Redesigning an antibody Fv against a DUF4164 family protein

The target was a DUF4164 family protein from Hyphomicrobiales: MSLTDPTSLSAAELADRIAILRDNIRQITEQAASQSGAADEERNADRLAQQSEELDALLKEQERRLSK

The starting Fv, numbered sequentially along its heavy (H:) and light (L:) chains, was: VH: QVQLVQSGAEVKKPGASVKVSCKASGYNITYYKTNWMRQAPGQGLEWMGWINASLGIIKYADKFQGRVTFTLDTSISTAYMELSRLRSDDTAVYYCARQSPSSGAIEYWGQGTLVTVSS VL: DVVMTQSPLSLPVTLGQPASISCRSSQSVLHSDGDNYLHWYLQKPGQSPQLLIYKASNRASGVPDRFSGSGSGTDFTLKISRVEAEDVGVYYCMQSVQSPYTFGQGTKLEIK

Backbone model:
Amino acid sequence: MSLTDPTSLSAAELADRIAILRDNIRQITEQAASQSGAADEERNADRLAQQSEELDALLKEQERRLSK
Amino acid sequence: QVQLVQSGAEVKKPGASVKVSCKASGYNITYYKTNWMRQAPGQGLEWMGWINASLGIIKYADKFQGRVTFTLDTSISTAYMELSRLRSDDTAVYYCARQSPSSGAIEYWGQGTLVTVSS
Amino acid sequence: DVVMTQSPLSLPVTLGQPASISCRSSQSVLHSDGDNYLHWYLQKPGQSPQLLIYKASNRASGVPDRFSGSGSGTDFTLKISRVEAEDVGVYYCMQSVQSPYTFGQGTKLEIK
């Protein structure tokens, strides 16, 4: 469970983490399109939710830095 | 600064296994895909696969499926590639490299590890 | 698999003259995000490959502006406006749009 404080990241680290999470979400989405079954759907939904939640936090911090 | 340092050259007999290490510094290896490539003497580059530790997903090229294993030891920032049931046409320089999540390019390469398989 | 085909495979060039390398893919390398996931690498003698161009046309950090990339879909070109001695080596195109990632055969550039 990653709860890294987004405010502690450098500008470069923040950008890299955002890119990583976007790429991971794409991979989950593409993988889900080729799979079926309740267990696979639940695992993918959990992964997607975790990655999306972290991405939202990072995007909010990025927005905060730009509005200064 | 980003750096990948690989273990030294190996000489193996057919049927053996080899485990190449790749120590990363300047970044967290769990956040990036680590790719493995090889290059037989005088030949081109061949992709072997990648490990994405953040998702717990590994991709192996079909050619190596069943013979190769990628692992990570995050406590020492080190990726490993193990290739089993070696044969003479596995003689190559093996590379680890970090993939850029934004460009999809394989951007930082280790120095390479020569593995020689001879009877 | 996406097959990457380079031409020429051997490229002798006079110092100071331009050079051009073609890369063609058997399938489109255009990603759904609108970018071509086609990259160029140089492997100098005795060295690891180094990234020159990413996503068809973007120079990697530290790469001189005499290197340029162009193309879209399945047809790509790397150009060197004036070849220098340090440009000697083997050039590879590579696609990362789909697994397995695949490289072209390589183009050996040498000064004649």

All structures and binding outcomes described here were computed, not measured.

The first candidate combined H:N52Q with L:D35N. H:N52 had hydrogen-bonded to N24 (target residues carry no prefix), while L:D35 had no consistent contact. Predicted affinity decreased, and the starting design remained the template, the best design so far. No reliable pose emerged to explain the result.

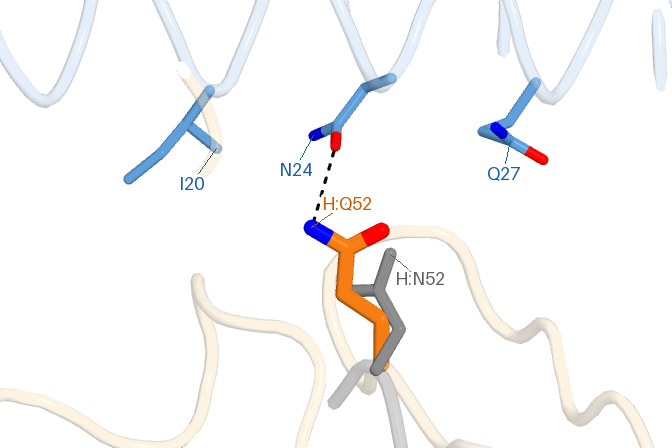
H:N52Q near I20, N24 and Q27, with the old side chain gray, the new one orange and target residues blue. Here and below, any dashes link polar atoms that lie close in one sampled model; the text follows the consensus of the predictions, so the two can differ.

H:N52Y and H:L55N changed the same asparagine and a leucine that rested against N24, Q27, I28 and Q51. The calculation strongly disfavored the pair. The complex could not be placed with confidence, so crowding by the bulky tyrosine is only a guess.

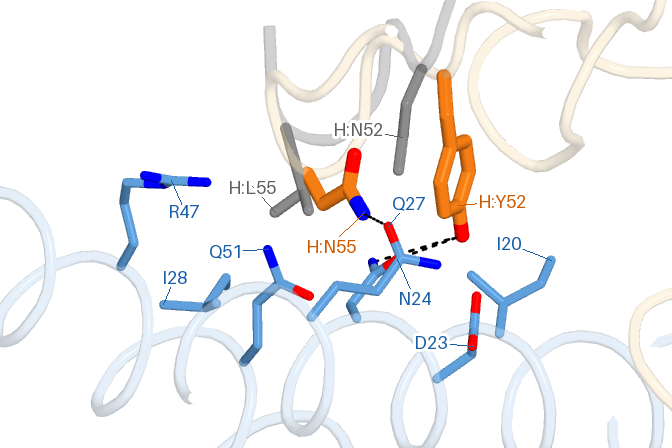
H:N52Y and H:L55N among N24, Q27, I28 and Q51.

Next came H:P101S with L:H31D. The proline had lain against A19 and I20, and the histidine had both touched and hydrogen-bonded to R26. This candidate was much less likely to bind, by the model. Aspartate might be expected to suit a nearby arginine, but there was no trustworthy pose to show whether they met.

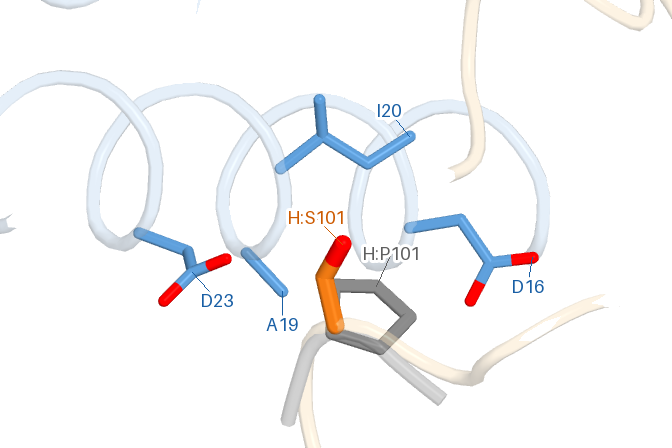
H:P101S near A19, I20 and D23.

H:A53S and H:S54D replaced an alanine with no lasting contact and a serine hydrogen-bonded to N24. Predicted affinity was about the same, so the template stayed. H:D54 kept the hydrogen bond and added a salt bridge to R17, while H:S53 found no partner. The cost of stripping water from the charges may have offset their attraction.

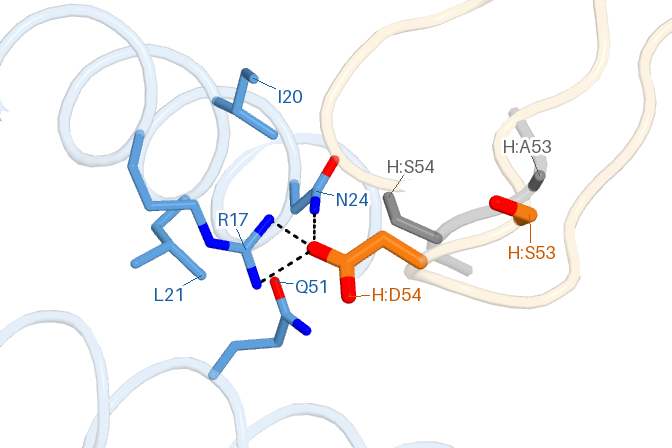
H:A53S and H:S54D with R17, I20 and N24.

H:L55T and L:H31Q altered the leucine spanning N24, Q27, I28 and Q51 and the histidine on R26. The pair was computed to be roughly neutral and was not kept. H:Q31 let go of R26, but H:T55 still met N24 and I28. H:P101 gained contact with D16 as H:Y32 lost I20. Threonine's branched side chain may have preserved enough of the leucine's packing.

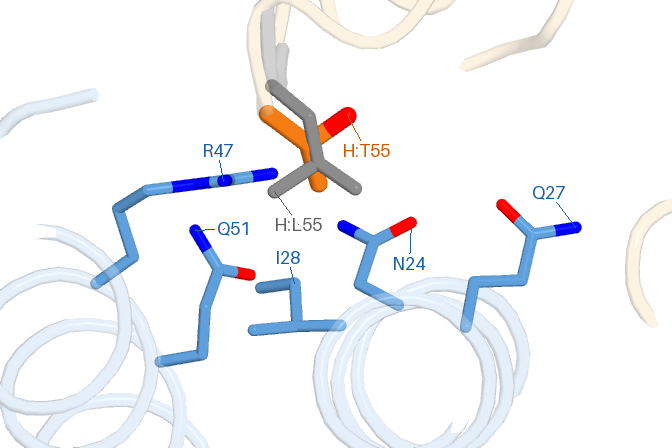
H:L55T beside N24, Q27, I28 and Q51.

H:I57Q replaced an isoleucine that only grazed Q31 and R47, and L:H31Y replaced the histidine bonded to R26. Predicted affinity increased, and both entered the template. H:Q57 hydrogen-bonded to Q27 and Q31 and leaned on R47, which H:L55 now also reached. L:Y31 lay against R26 without the hydrogen bond. An amide plausibly suited the two target glutamines better than a hydrocarbon did, though either replacement could have supplied the gain.

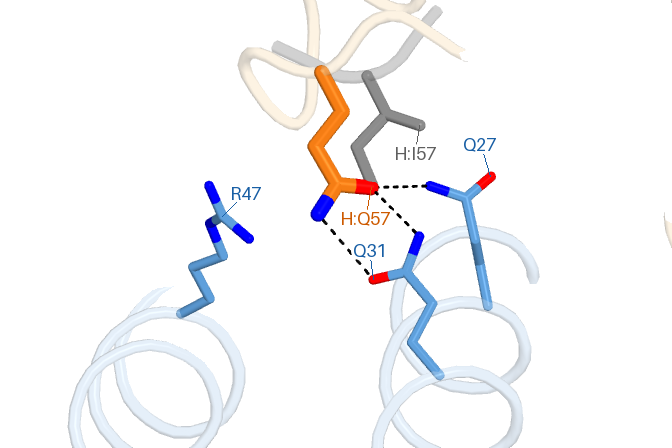
H:I57Q with Q27, Q31 and R47.

H:S102A and L:V97L changed residues in marginal contact with A19 and E30, respectively. The candidate was far superior by the score and became the template. H:A102 stayed marginal, whereas L:L97 packed against E30 and made a backbone hydrogen bond with R26. Elsewhere, H:L55 and H:G56 gained backbone hydrogen bonds with R47, and H:K59 met Q31. Leucine's longer reach may have helped seat the whole Fv, although its effect was not isolated.

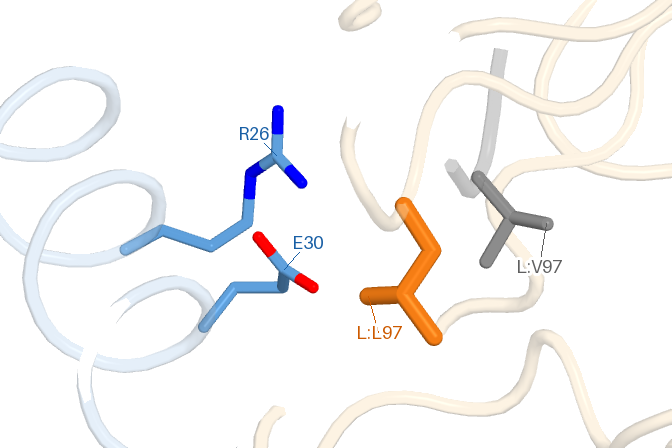
L:V97L beside R26 and E30.

H:P101A and H:A102G trimmed neighbors in the third heavy-chain loop, where proline covered A19, I20 and D23 and alanine brushed A19. Predicted affinity decreased sharply. H:A101 touched D16 and I20, H:G102 still brushed A19, and H:L55 lost its bond to R47, though H:Y31 gained one to T4. Removing proline while adding glycine may have made the loop too flexible.

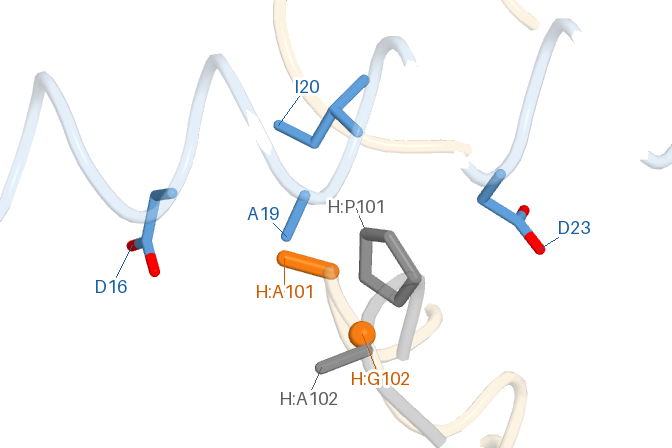
H:P101A and H:A102G near D16, A19, I20 and D23.

Two tyrosines that both rested on R26 were changed by L:Y31A and L:Y37F. This was computed to be highly unfavorable. The alanine made no stable contact and the phenylalanine hardly reached R26. The heavy chain also lost both backbone bonds to R47 and the contact between H:Y32 and I20. Enclosing R26 probably helped steady the wider interface.

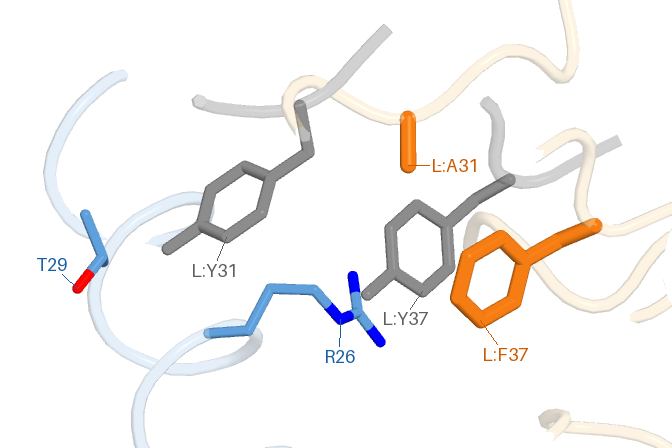
L:Y31A and L:Y37F with R26 and T29.

H:S54D returned, this time with H:A53P. The alanine still had no regular partner, while the serine hydrogen-bonded to N24 and made a backbone bond with Q51. The calculation favored this candidate, which became the template. H:D54 again bridged to R17 and bonded to N24, and H:N52 gained a bond to Q27, although H:Y31 eased away from R17 and H:K59 from Q31. H:P53 had no steady contact. Since the same salt bridge had brought no net gain alongside H:A53S, proline may have shaped the loop to exploit it, or the intervening template changes may have mattered.

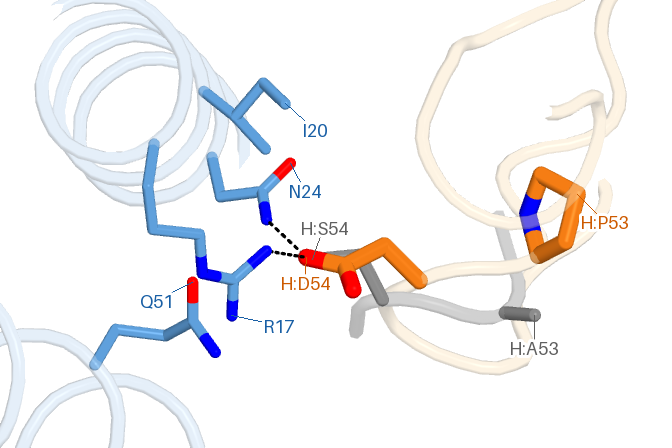
H:A53P and H:S54D near R17, N24 and Q51.

L:Y31F and L:Y37D revisited the tyrosines, the first now lying against R26 and E30, the second touching and hydrogen-bonding to R26. The result was inferior by the score. L:D37 formed a salt bridge with R26 and L:F31 stayed against that arginine, but neither L:F31 nor L:L97 held E30, and H:P101 lost D23. A charge pair apparently could not replace what the two tyrosines provided.

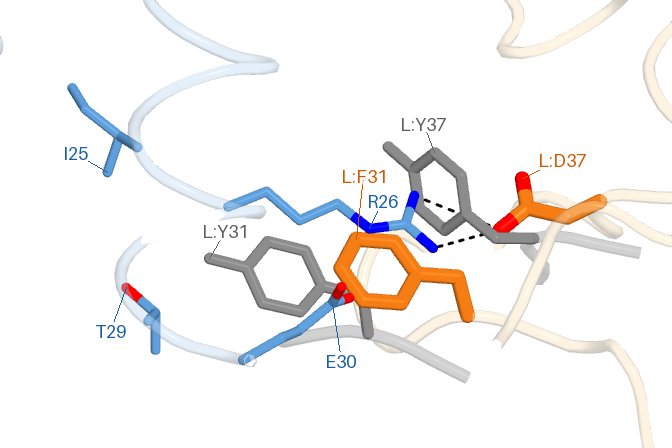
L:Y31F and L:Y37D around R26, T29 and E30.

H:Y31H, at a tyrosine that skimmed R17 and I20, was paired with H:P101A, at the proline over A19, I20 and D23. Predicted affinity hardly moved, and the template was retained. H:H31 skimmed I20, and H:A101 still packed against A19 and I20. Alanine was thus tolerable here, suggesting that the earlier large loss came from H:A102G or from combining the two loop replacements.

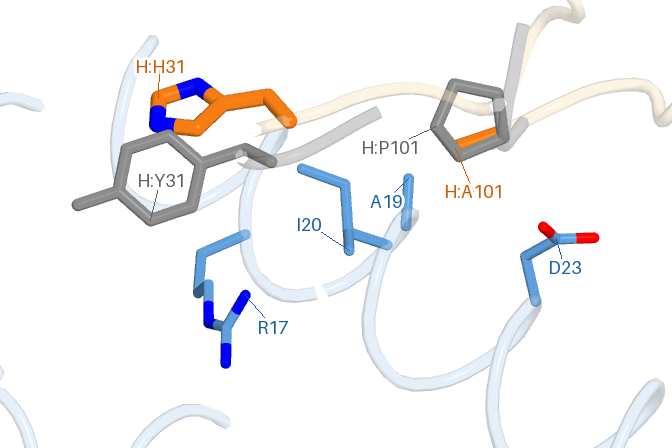
H:Y31H and H:P101A with R17, A19, I20 and D23.

H:K33R and H:L55Q followed. The lysine had formed a salt bridge with D23 and a hydrogen bond with Q27, and the leucine had covered N24, I28 and Q51. By the model, binding became far less likely. H:R33 kept the bridge but lost Q27 and sat near the positive charge of R26, while H:Q55 retained only N24. Both repulsion and lost packing could have contributed.

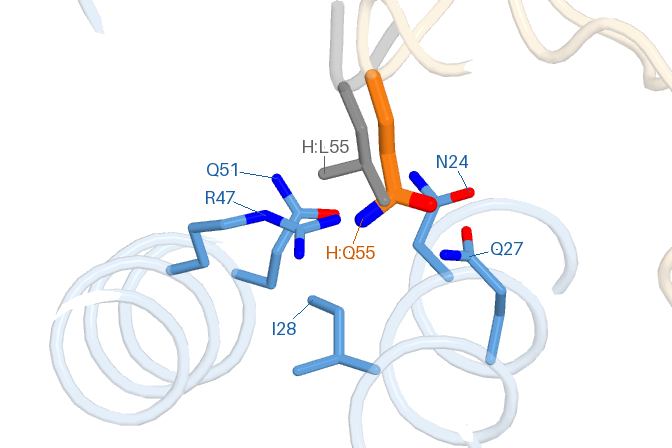
H:L55Q near N24, I28 and Q51.

H:W50N and H:L55S put small polar residues in place of a tryptophan against Q27 and the leucine over N24, I28 and Q51. They were heavily disfavored by the calculation. H:N50 had no persistent contact, and H:S55 scarcely reached N24. H:N52 and H:Q57 both lost their bonds to Q27, and new contacts elsewhere did not compensate. The large side chains probably supported the surrounding hydrogen bonds as well as filling space.

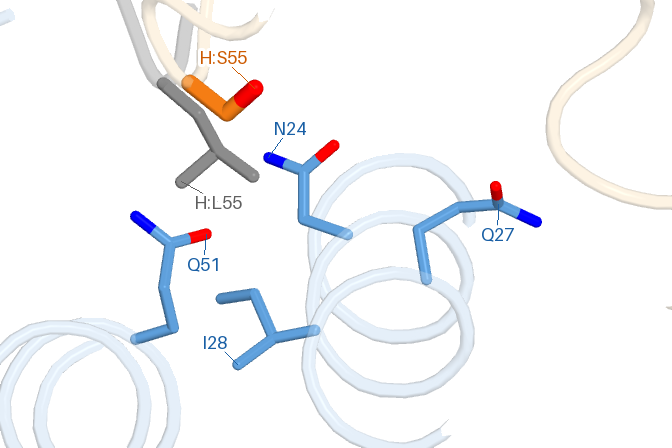
H:L55S with N24, Q27, I28 and Q51.

H:G104K and L:Y31R introduced positive charges at a glycine just within reach of R26 and the tyrosine against R26 and E30. A large decrease in predicted affinity followed. H:K104 only grazed D23 and R26. L:R31 formed a salt bridge with E30 but pressed against the like-charged R26, and L:Y37 lost its packing there. Repulsion and disturbed packing likely outweighed the new bridge.

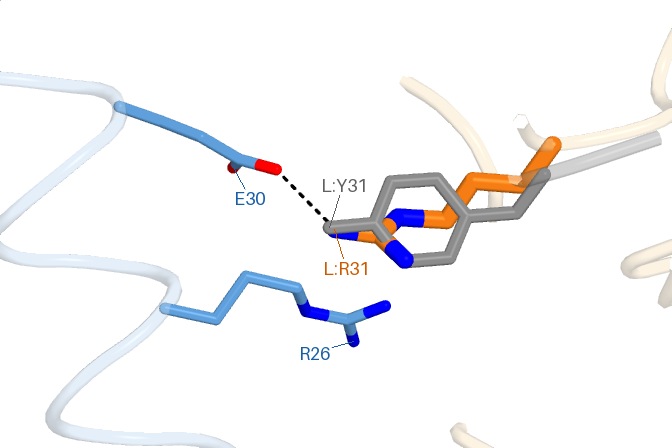
L:Y31R near R26 and E30, with the old binder overlaid on the new pose.

H:L55H and H:Q57E changed the leucine on N24, I28 and Q51 and the glutamine that bonded to Q27 and Q31 and touched R47. The pair was computed to be unfavorable. H:H55 met Q51 and hydrogen-bonded to E54, while H:E57 formed a salt bridge with R47 but gave up both target glutamines. H:W50 and H:N52 also lost Q27. The new partners seem to have drawn the loop away from a more valuable network.

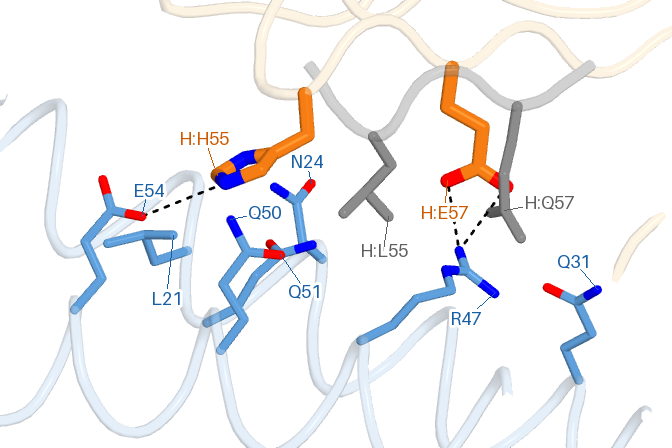
H:L55H and H:Q57E among Q31, R47, Q51 and E54.

The best design overall, far superior to the start by the score and with a confidently predicted interface, carried H:A53P, H:S54D, H:I57Q, H:S102A, L:H31Y and L:V97L: VH: QVQLVQSGAEVKKPGASVKVSCKASGYNITYYKTNWMRQAPGQGLEWMGWINPDLGQIKYADKFQGRVTFTLDTSISTAYMELSRLRSDDTAVYYCARQSPASGAIEYWGQGTLVTVSS VL: DVVMTQSPLSLPVTLGQPASISCRSSQSVLYSDGDNYLHWYLQKPGQSPQLLIYKASNRASGVPDRFSGSGSGTDFTLKISRVEAEDVGVYYCMQSLQSPYTFGQGTKLEIK

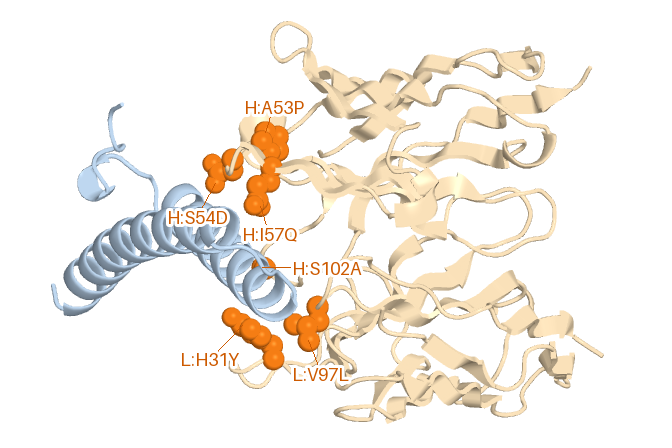
The final complex, with the target pale blue, the binder pale orange and side chains that differ from the start as orange spheres.

The predictions favored a binder that met the helical stretch from R17 to Q31 with polar partners supported by packing, although paired replacements left individual contributions uncertain. On the heavy chain, this meant lysine at H:33 for D23, amides at H:52 and H:57 for N24, Q27 and Q31, and tryptophan at H:50 against Q27. Aspartate at H:54, facing R17, was favored together with proline at H:53. H:55 suited leucine against I28, with threonine tolerated in an early template, and H:101 accepted proline or alanine against A19 and I20. On the light chain, the model preferred tyrosines at L:31 and L:37 around R26 and leucine at L:97 against E30.

The calculation disfavored candidates that added positive charge near R26, loosened H:101 and H:102 together, or put asparagine, glutamine, serine or histidine at H:55. It also disfavored new salt bridges that came at the expense of the tyrosines around R26 or the hydrogen bonds to Q27.